# Fitting a nanobody to a Nocardia WXG100 protein

The target is a WXG100 family protein from Nocardia, annotated as a type VII secretion target.

Target sequence: MGGGADSFAVDIAALRIAAATLRDSAESLRLQARRIDEHMFGIGNDEAGRNYAEHGMSVHRGLEHLAGWLRDWATATATTASGLDTAVTEYERTDRERAEQTPR

The binder is a 114-residue nanobody, numbered sequentially rather than by an antibody scheme.

Starting sequence: QVQLVESGGGLVQAGGSLRLSCAASGSISNFLYVGWYRQAPGKQRELVAAIVLSRLTIYADSVKGRFTLSRDNAKNTVYLQMNSLKPEDTAVYYCNVLDRRQYWGQGTQVTVSS

Predicted starting complex, target first:
């Protein structure tokens, strides 16, 4: 196990930070998607008549795809962060079991 | 700014193999994370495999034992070797990198026929 020469132990701490960074990135993507949703309400709620309705539908559809795309990435990123934490926990468990096989 | 170029997708029969490549361009150093995700029509985008800090490789349970993720540091390229392919593996596969920001490619289609 052990000390500063154990690059795996340092990697575990860095991996926990990576998971947190992934969660932060997922939240940023969710915020971007929410901002897009807010702009869609403005376009879709206008009473600007048939011309705006037609052009608003085309723009609205494009924004829906972008917001959905960002939400899908946000969800996938958050799930990855959780999977990473789980994997690190399994590495910690295995490493602890190995250390317990070596008496102090 | 990082640009990612995916390649290697295509049509293959069940039981076959494909190797996907993701070449990164632009200024990338100290990748925090490099991975592959996939999305089938009507499904959520899901992690397939990822390398974190060049040390830990994680896989989705559904691909463990069949897919292998690797990296060629000299070429700044990540590979996904996909063996024993099943129709359930049919999806668009996306390369994703986390440096200081997230980057993803346009995707490469993998279609596995019965």
């Amino acid at each position: 196990m052990g000390g500063g020469a154990d690059s795996f132990a340092v990697d575990i701490a860095a991996l926990r930070i990576a998971a947190a960074t992934l969660r932060d990135s997922a939240e940023s993507l969710r915020l971007q998607a929410r901002r897009i949703d807010e702009h869609m309400f403005g376009i879709g709620n206008d009473e600007a008549g048939r011309n705006y309705a037609e052009h608003g539908m085309s723009v609205h559809r494009g924004l829906e795809h972008l917001a959905g795309w960002l939400r899908d990435w946000a969800t996938a990123t958050a799930t990855t962060a959780s999977g990473l934490d789980t994997a690190v926990t399994e590495y910690e468990r295995t490493d602890r079991e190995r250390a317990e096989q070596t008496p102090r | 700014q990082v640009q990612l170029v995916e390649s290697g997708g295509g049509l293959v029969q069940a039981g076959g193999s494909l190797r996907l490549s993701c070449a990164a361009s632009g200024s990338i150093s100290n990748f925090l994370y490099v991975g592959w995700y996939r999305q089938a029509p009507g499904k959520q985008r899901e992690l397939v495999a990822a390398i974190v800090l060049s040390r830990l490789t994680i896989y989705a349970d559904s691909v463990k034992g069949r897919f292998t993720l690797s990296r060629d540091n000299a070429k700044n390229t990540v590979y996904l070797q996909m063996n024993s392919l099943k129709p359930e593996d049919t999806a668009v596969y996306y390369c994703n990198v986390l440096d200081r920001r997230q980057y993803w490619g346009q995707g490469t289609q993998v279609t596995v026929s019965s």

The site spans two helical stretches of the target, A14 to L29 and W69 to L84, plus D11 in a loop. Much of it is hydrophobic, with serines and threonines offering hydrogen bonds. All structures and binding outcomes here are computed, not measured in a lab.

Each candidate makes its swaps in the running best and is compared with it, beginning with the starting sequence.

## 1. Is I58Y predicted to bind more strongly, more weakly or the same?

More weakly. In the binder's CDR2, I58 rests against target L84. The tyrosine instead meets target T86, A87 and E90, and the nanobody adopts a different pose. The larger ring may not fit where the isoleucine sits. We keep I58.

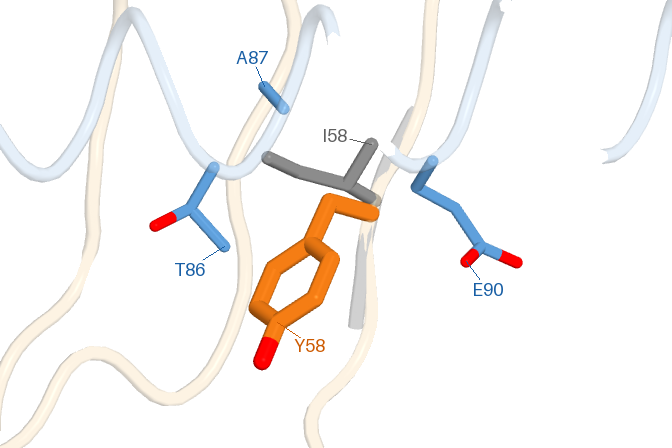
I58Y near target T86, A87 and E90, with the old binder overlaid on the new pose, the old side chain gray, the new one orange and target residues blue. Each close-up shows one of several predicted models, with close polar atoms joined by dashes; the discussion ignores those that don't recur across predictions.

## 2. What is the predicted verdict on L56G?

Strongly detrimental. Binder L56, also in CDR2, lies against target L15, and with glycine no reliable bound arrangement emerges. Removing the side chain probably costs a useful hydrophobic contact and may loosen the loop. The leucine stays.

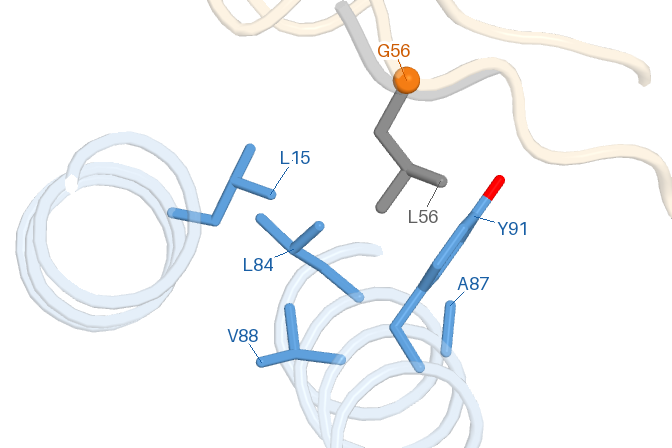
L56G overlaid on the earlier pose, near target L15, L84 and A87.

## 3. Y33W+N96D improves predicted binding: agree or disagree?

Disagree; it comes out far worse. Binder Y33 in CDR1 touches target L22 and T80, while N96 in CDR3 touches target W73. The candidate has no convincing pose. Tryptophan could be too bulky, or aspartate could bury a charge against the target's ring, but we cannot separate the two. Neither is kept.

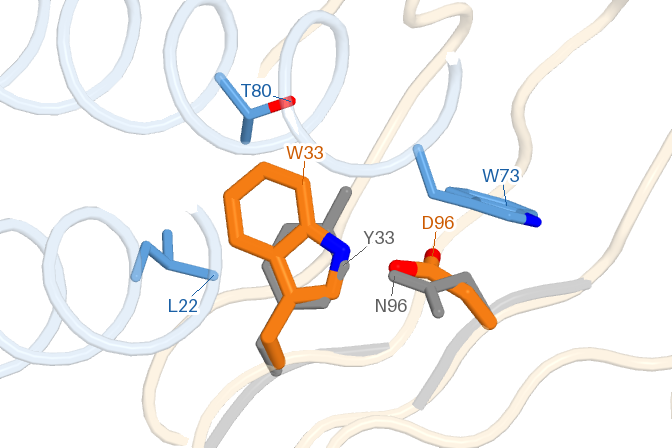
Y33W+N96D overlaid on the earlier pose, near target L22, W73 and T80.

## 4. Does predicted binding get better or worse with Y33L?

Better. The binder's tyrosine reaches target L22 and T80, whereas leucine touches only L22. Losing a contact does not explain a gain, though shedding the hydroxyl may suit this greasy patch. Y33L becomes the running best.

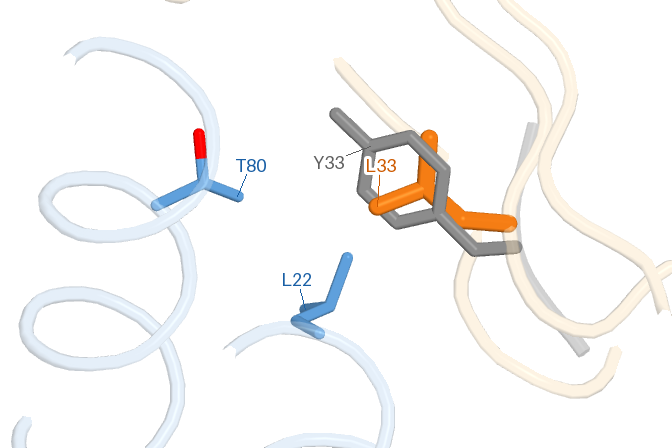
Y33L with target L22 and T80.

## 5. Where does L53F fall in the prediction: stronger, weaker or unchanged?

About unchanged. In CDR2, L53 covers target A14, L15 and A18, while phenylalanine covers A14 and I17. Elsewhere, binder R55, L56 and L98 pick up target V10, D11 and T21, respectively, but binder L33 and V52 lose target L22 and L84. The gains and losses seem to cancel, so the running best stands.

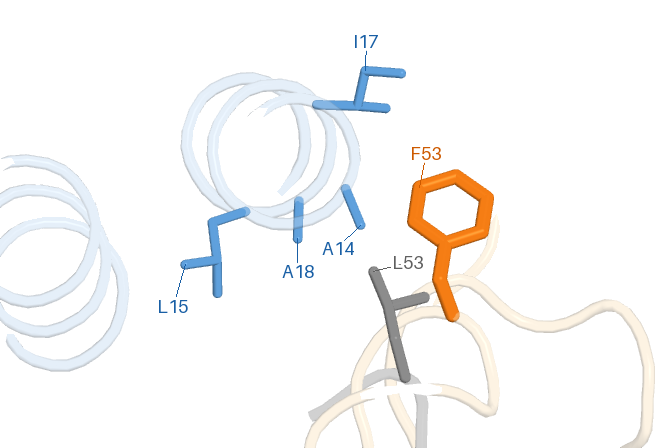
L53F with target A14, L15, I17 and A18.

## 6. How does L32Y+L56G fare in the model?

It is strongly detrimental, with no dependable pose. In the running best, CDR1 residue L32 sits on target A18, T21 and L22, and binder L56 on target L15. L56G already does comparable damage alone, so this says little about tyrosine at 32. Both swaps are dropped.

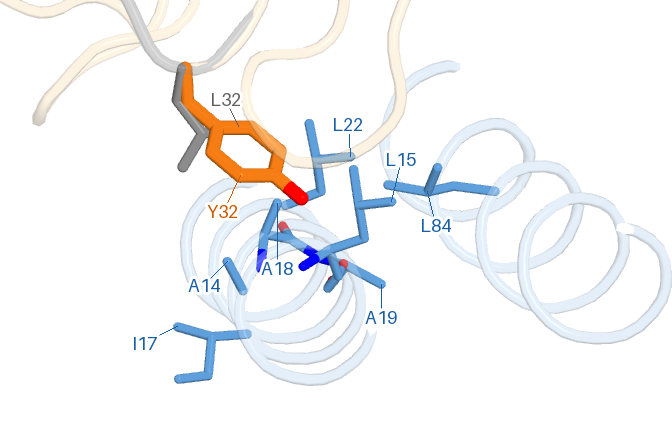
L32Y overlaid on the earlier pose, near target I17, A18 and L22.

## 7. Would you agree that L32V+L53G is the better predicted binder?

Yes, it is expected to bind better. Binder position 32 shifts from target A18, T21 and L22 to I17 and A18. Position 53 goes from covering target A14, L15 and A18 to just grazing A14. Binder V52 gains target A14 but loses L84, binder L98 gains target T21, and binder L33 slips from target L22.

Smaller side chains may let the loops settle differently on the helix, though neither swap can claim the credit alone. Both enter the running best.

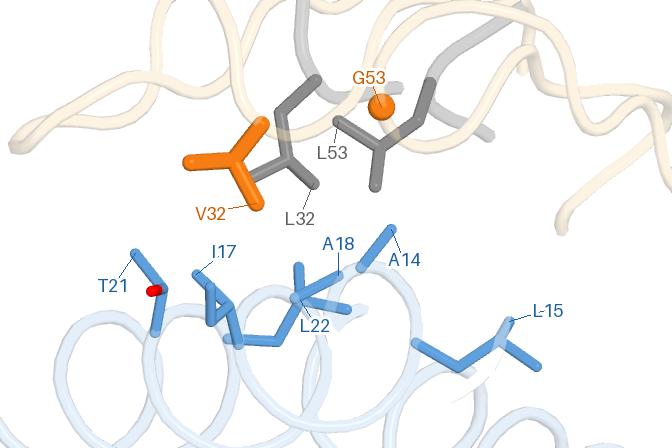
L32V+L53G with target A14, L15, I17, A18, T21 and L22.

## 8. Should we expect better or worse binding from L98F+Q102N?

Much worse. In CDR3, L98 lies on target T21 and L22, and Q102 hydrogen-bonds to target S25 and T77. The candidate cannot be placed with confidence. The ring may crowd the helix, the shorter amide may fall short of its partners, or both. We keep L98 and Q102.

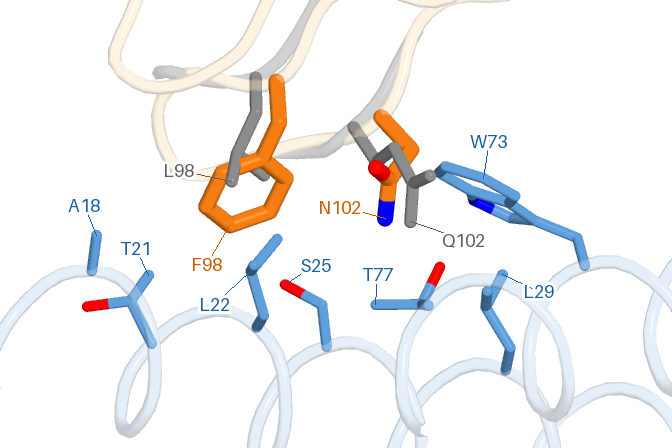
L98F+Q102N with target T21, L22, S25 and T77.

## 9. Stronger, weaker or no change: what is predicted for N96F?

Stronger. Binder N96 touches only target W73, but phenylalanine reaches L22, W73 and T77, bridging both helical stretches. Binder Q102 also nestles against target S25 and T77, its hydrogen-bond partners. The nonpolar ring plausibly fills a space that the small, polar asparagine leaves open. N96F joins the running best.

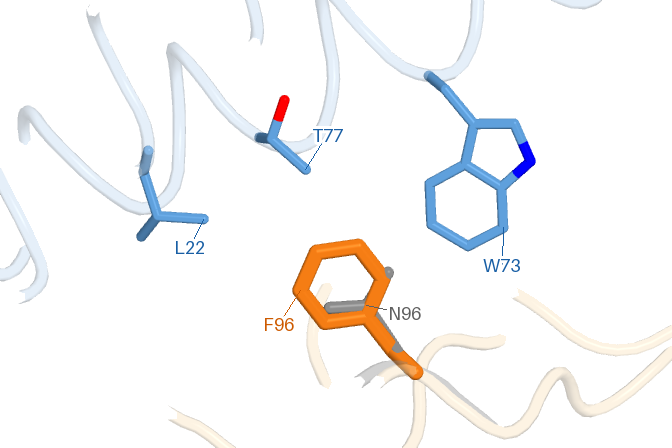
N96F with target L22, W73 and T77.

## 10. What is the computed verdict on V52P?

Strongly detrimental. In CDR2, V52 contacts target A14 and L15, and proline retains only L15. Binder L33 and L47 gain target L22 and T80, respectively, but binder F96 loses its hold on target L22, W73 and T77. Proline's constrained backbone may reshape the loop and shift the wider interface. Valine stays.

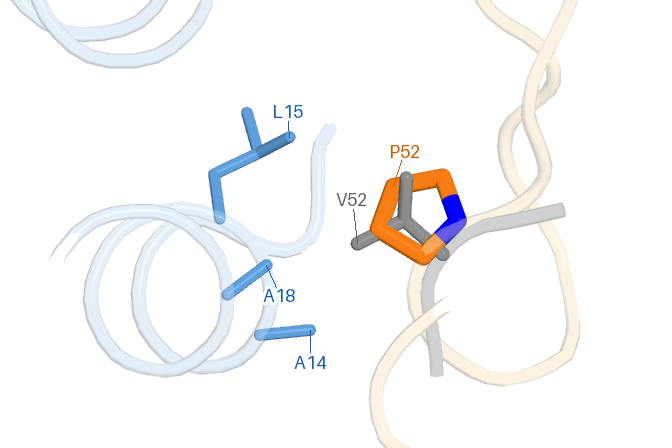
V52P with target A14, L15 and A18.

## 11. L33F beats the running best in predicted binding: true or false?

False; they are about equal. Binder L33 by now only brushes target A18 and L22. Phenylalanine makes fuller contact with target L22 and T80, and binder Q102 gains target L29, yet nothing clearly improves. Since phenylalanine matches leucine, tyrosine's earlier disadvantage may lie in its hydroxyl, although the surrounding design has changed. We keep L33.

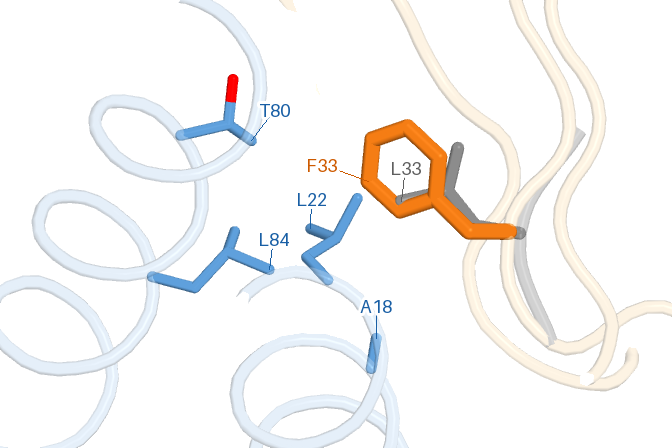
L33F with target A18, L22, T80 and L84.

## 12. Does V32S+Q102N make modelled binding better or worse?

Worse. Binder V32 touches target I17 and A18, and serine keeps only A18. At binder position 102, asparagine preserves the hydrogen bond to target S25 but loses the one to T77, along with the packing on both. Binder L98 gains target A18. Either the lost hydrophobic contact or the shorter reach could be responsible, and neither swap is kept.

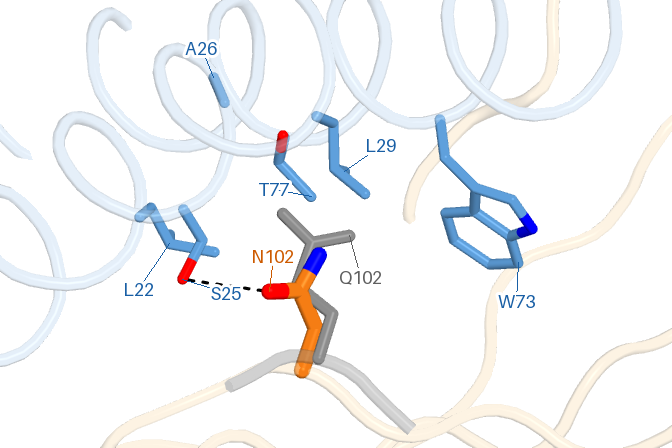
Q102N with target S25, L29 and T77.

## 13. Is R55S+L56I a stronger, weaker or equal binder in the model?

Much weaker. CDR2 residue R55 forms a salt bridge with target D11 in the starting design, but has no steady partner in the running best, and neither does serine. At binder position 56, isoleucine keeps target L15 and adds D11. These contacts do not explain the drop, and both swaps are discarded.

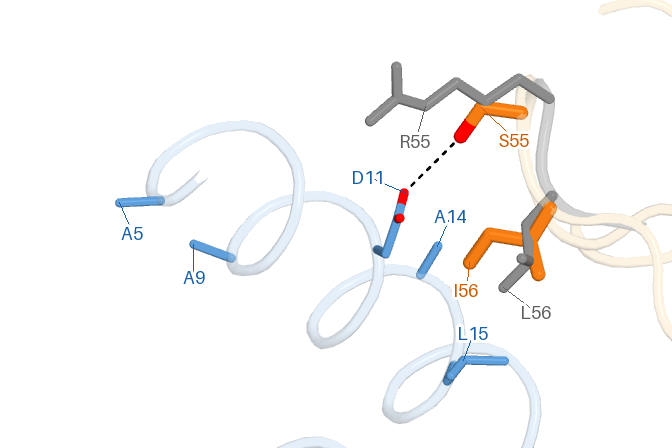
R55S+L56I with target D11, A14 and L15.

## 14. What verdict does the prediction give Q102V?

Detrimental. Binder Q102 both packs against and hydrogen-bonds to target S25 and T77. Valine has no polar group and touches target L29 instead. That hydrophobic contact apparently cannot replace the hydrogen bonds, so glutamine stays.

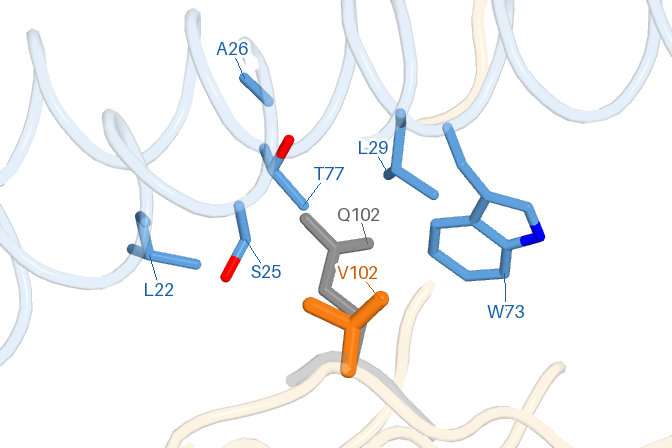
Q102V with target S25, L29 and T77.

## 15. F96Y+L98I is expected to bind better: do you agree?

No; it is expected to bind far worse. Binder position 96 retreats from target L22, W73 and T77 to W73 alone, and position 98 keeps target L22 but loses T21. Binder Q102 also lets go of target T77, hydrogen bond included. An added hydroxyl in a snug space, or isoleucine's branching near the backbone, could disturb CDR3. We keep neither.

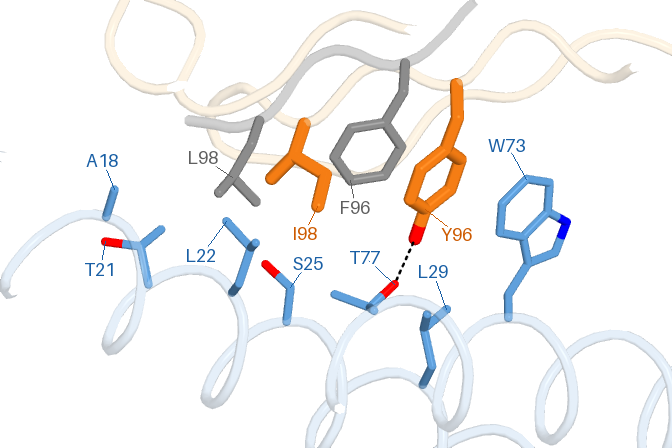
F96Y+L98I with target T21, L22, W73 and T77.

## 16. Is predicted binding better or worse with Q102D?

Far worse. Where the binder's glutamine links target S25 and T77, aspartate yields no trustworthy pose. It is shorter, cannot donate a side-chain hydrogen bond in its usual charged state, and would bring a negative charge close to target L29 and W73. Any of these could contribute. The running best is unchanged.

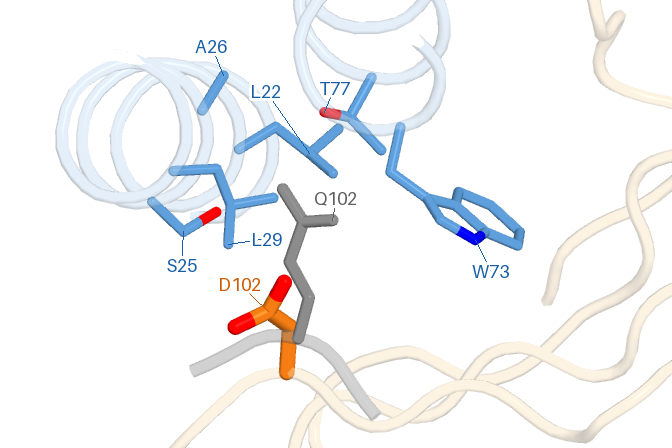
Q102D overlaid on the earlier pose, near target S25, L29, W73 and T77.

## 17. Does Q102T strengthen predicted binding, weaken it or leave it alone?

It weakens it. Threonine only skims target S25, L29 and T77, making neither of the glutamine's hydrogen bonds. Polarity alone seems insufficient at this binder position, which apparently needs length too. Q102 stays.

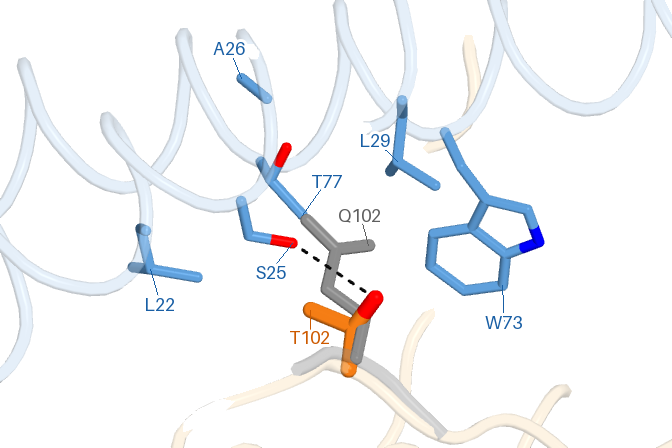
Q102T with target S25, L29 and T77.

## What this target wants from a binder

The best design overall is candidate 9, carrying L32V+Y33L+L53G+N96F. It is predicted to bind far better than the start, with a confidently modelled interface.

Final sequence: QVQLVESGGGLVQAGGSLRLSCAASGSISNFVLVGWYRQAPGKQRELVAAIVGSRLTIYADSVKGRFTLSRDNAKNTVYLQMNSLKPEDTAVYYCFVLDRRQYWGQGTQVTVSS

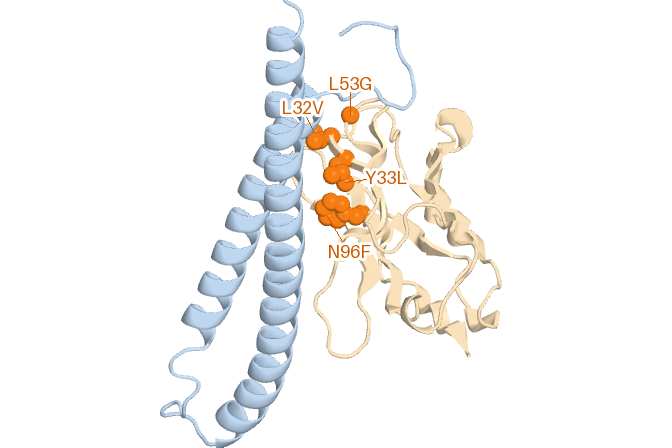
The final complex, with the target pale blue, the binder pale orange and side chains that differ from the start as orange spheres.

The predictions favor a largely hydrophobic face spanning both helical stretches. Binder framework residues Y37, R45, Y94 and W104 surround target W73, with Y37 also hydrogen-bonding to target T80. No candidate changes them, so their role is inferred from contacts alone.

In CDR3, the favored arrangement is a nonpolar ring at 96 bridging target L22, W73 and T77, with leucine at 98 against target T21 and L22. Position 102 appears to need glutamine's long, neutral amide to reach both target S25 and T77. Every shorter replacement, alone or paired, lowers predicted binding.

Toward the start of the first helix, the predictions favor modest aliphatic side chains: binder V32 on target I17 and A18, and binder V52 and L56 around target L15. Glycine at 53 helps in combination with V32, while leucine and phenylalanine do about equally well at 33.

The clearest binder swaps to avoid, on these predictions, are proline at 52, glycine at 56 and aspartate at 102, followed by tyrosine at 58 and valine or threonine at 102. Aspartate and tyrosine at 96 are also suspect, though each appears only alongside another swap.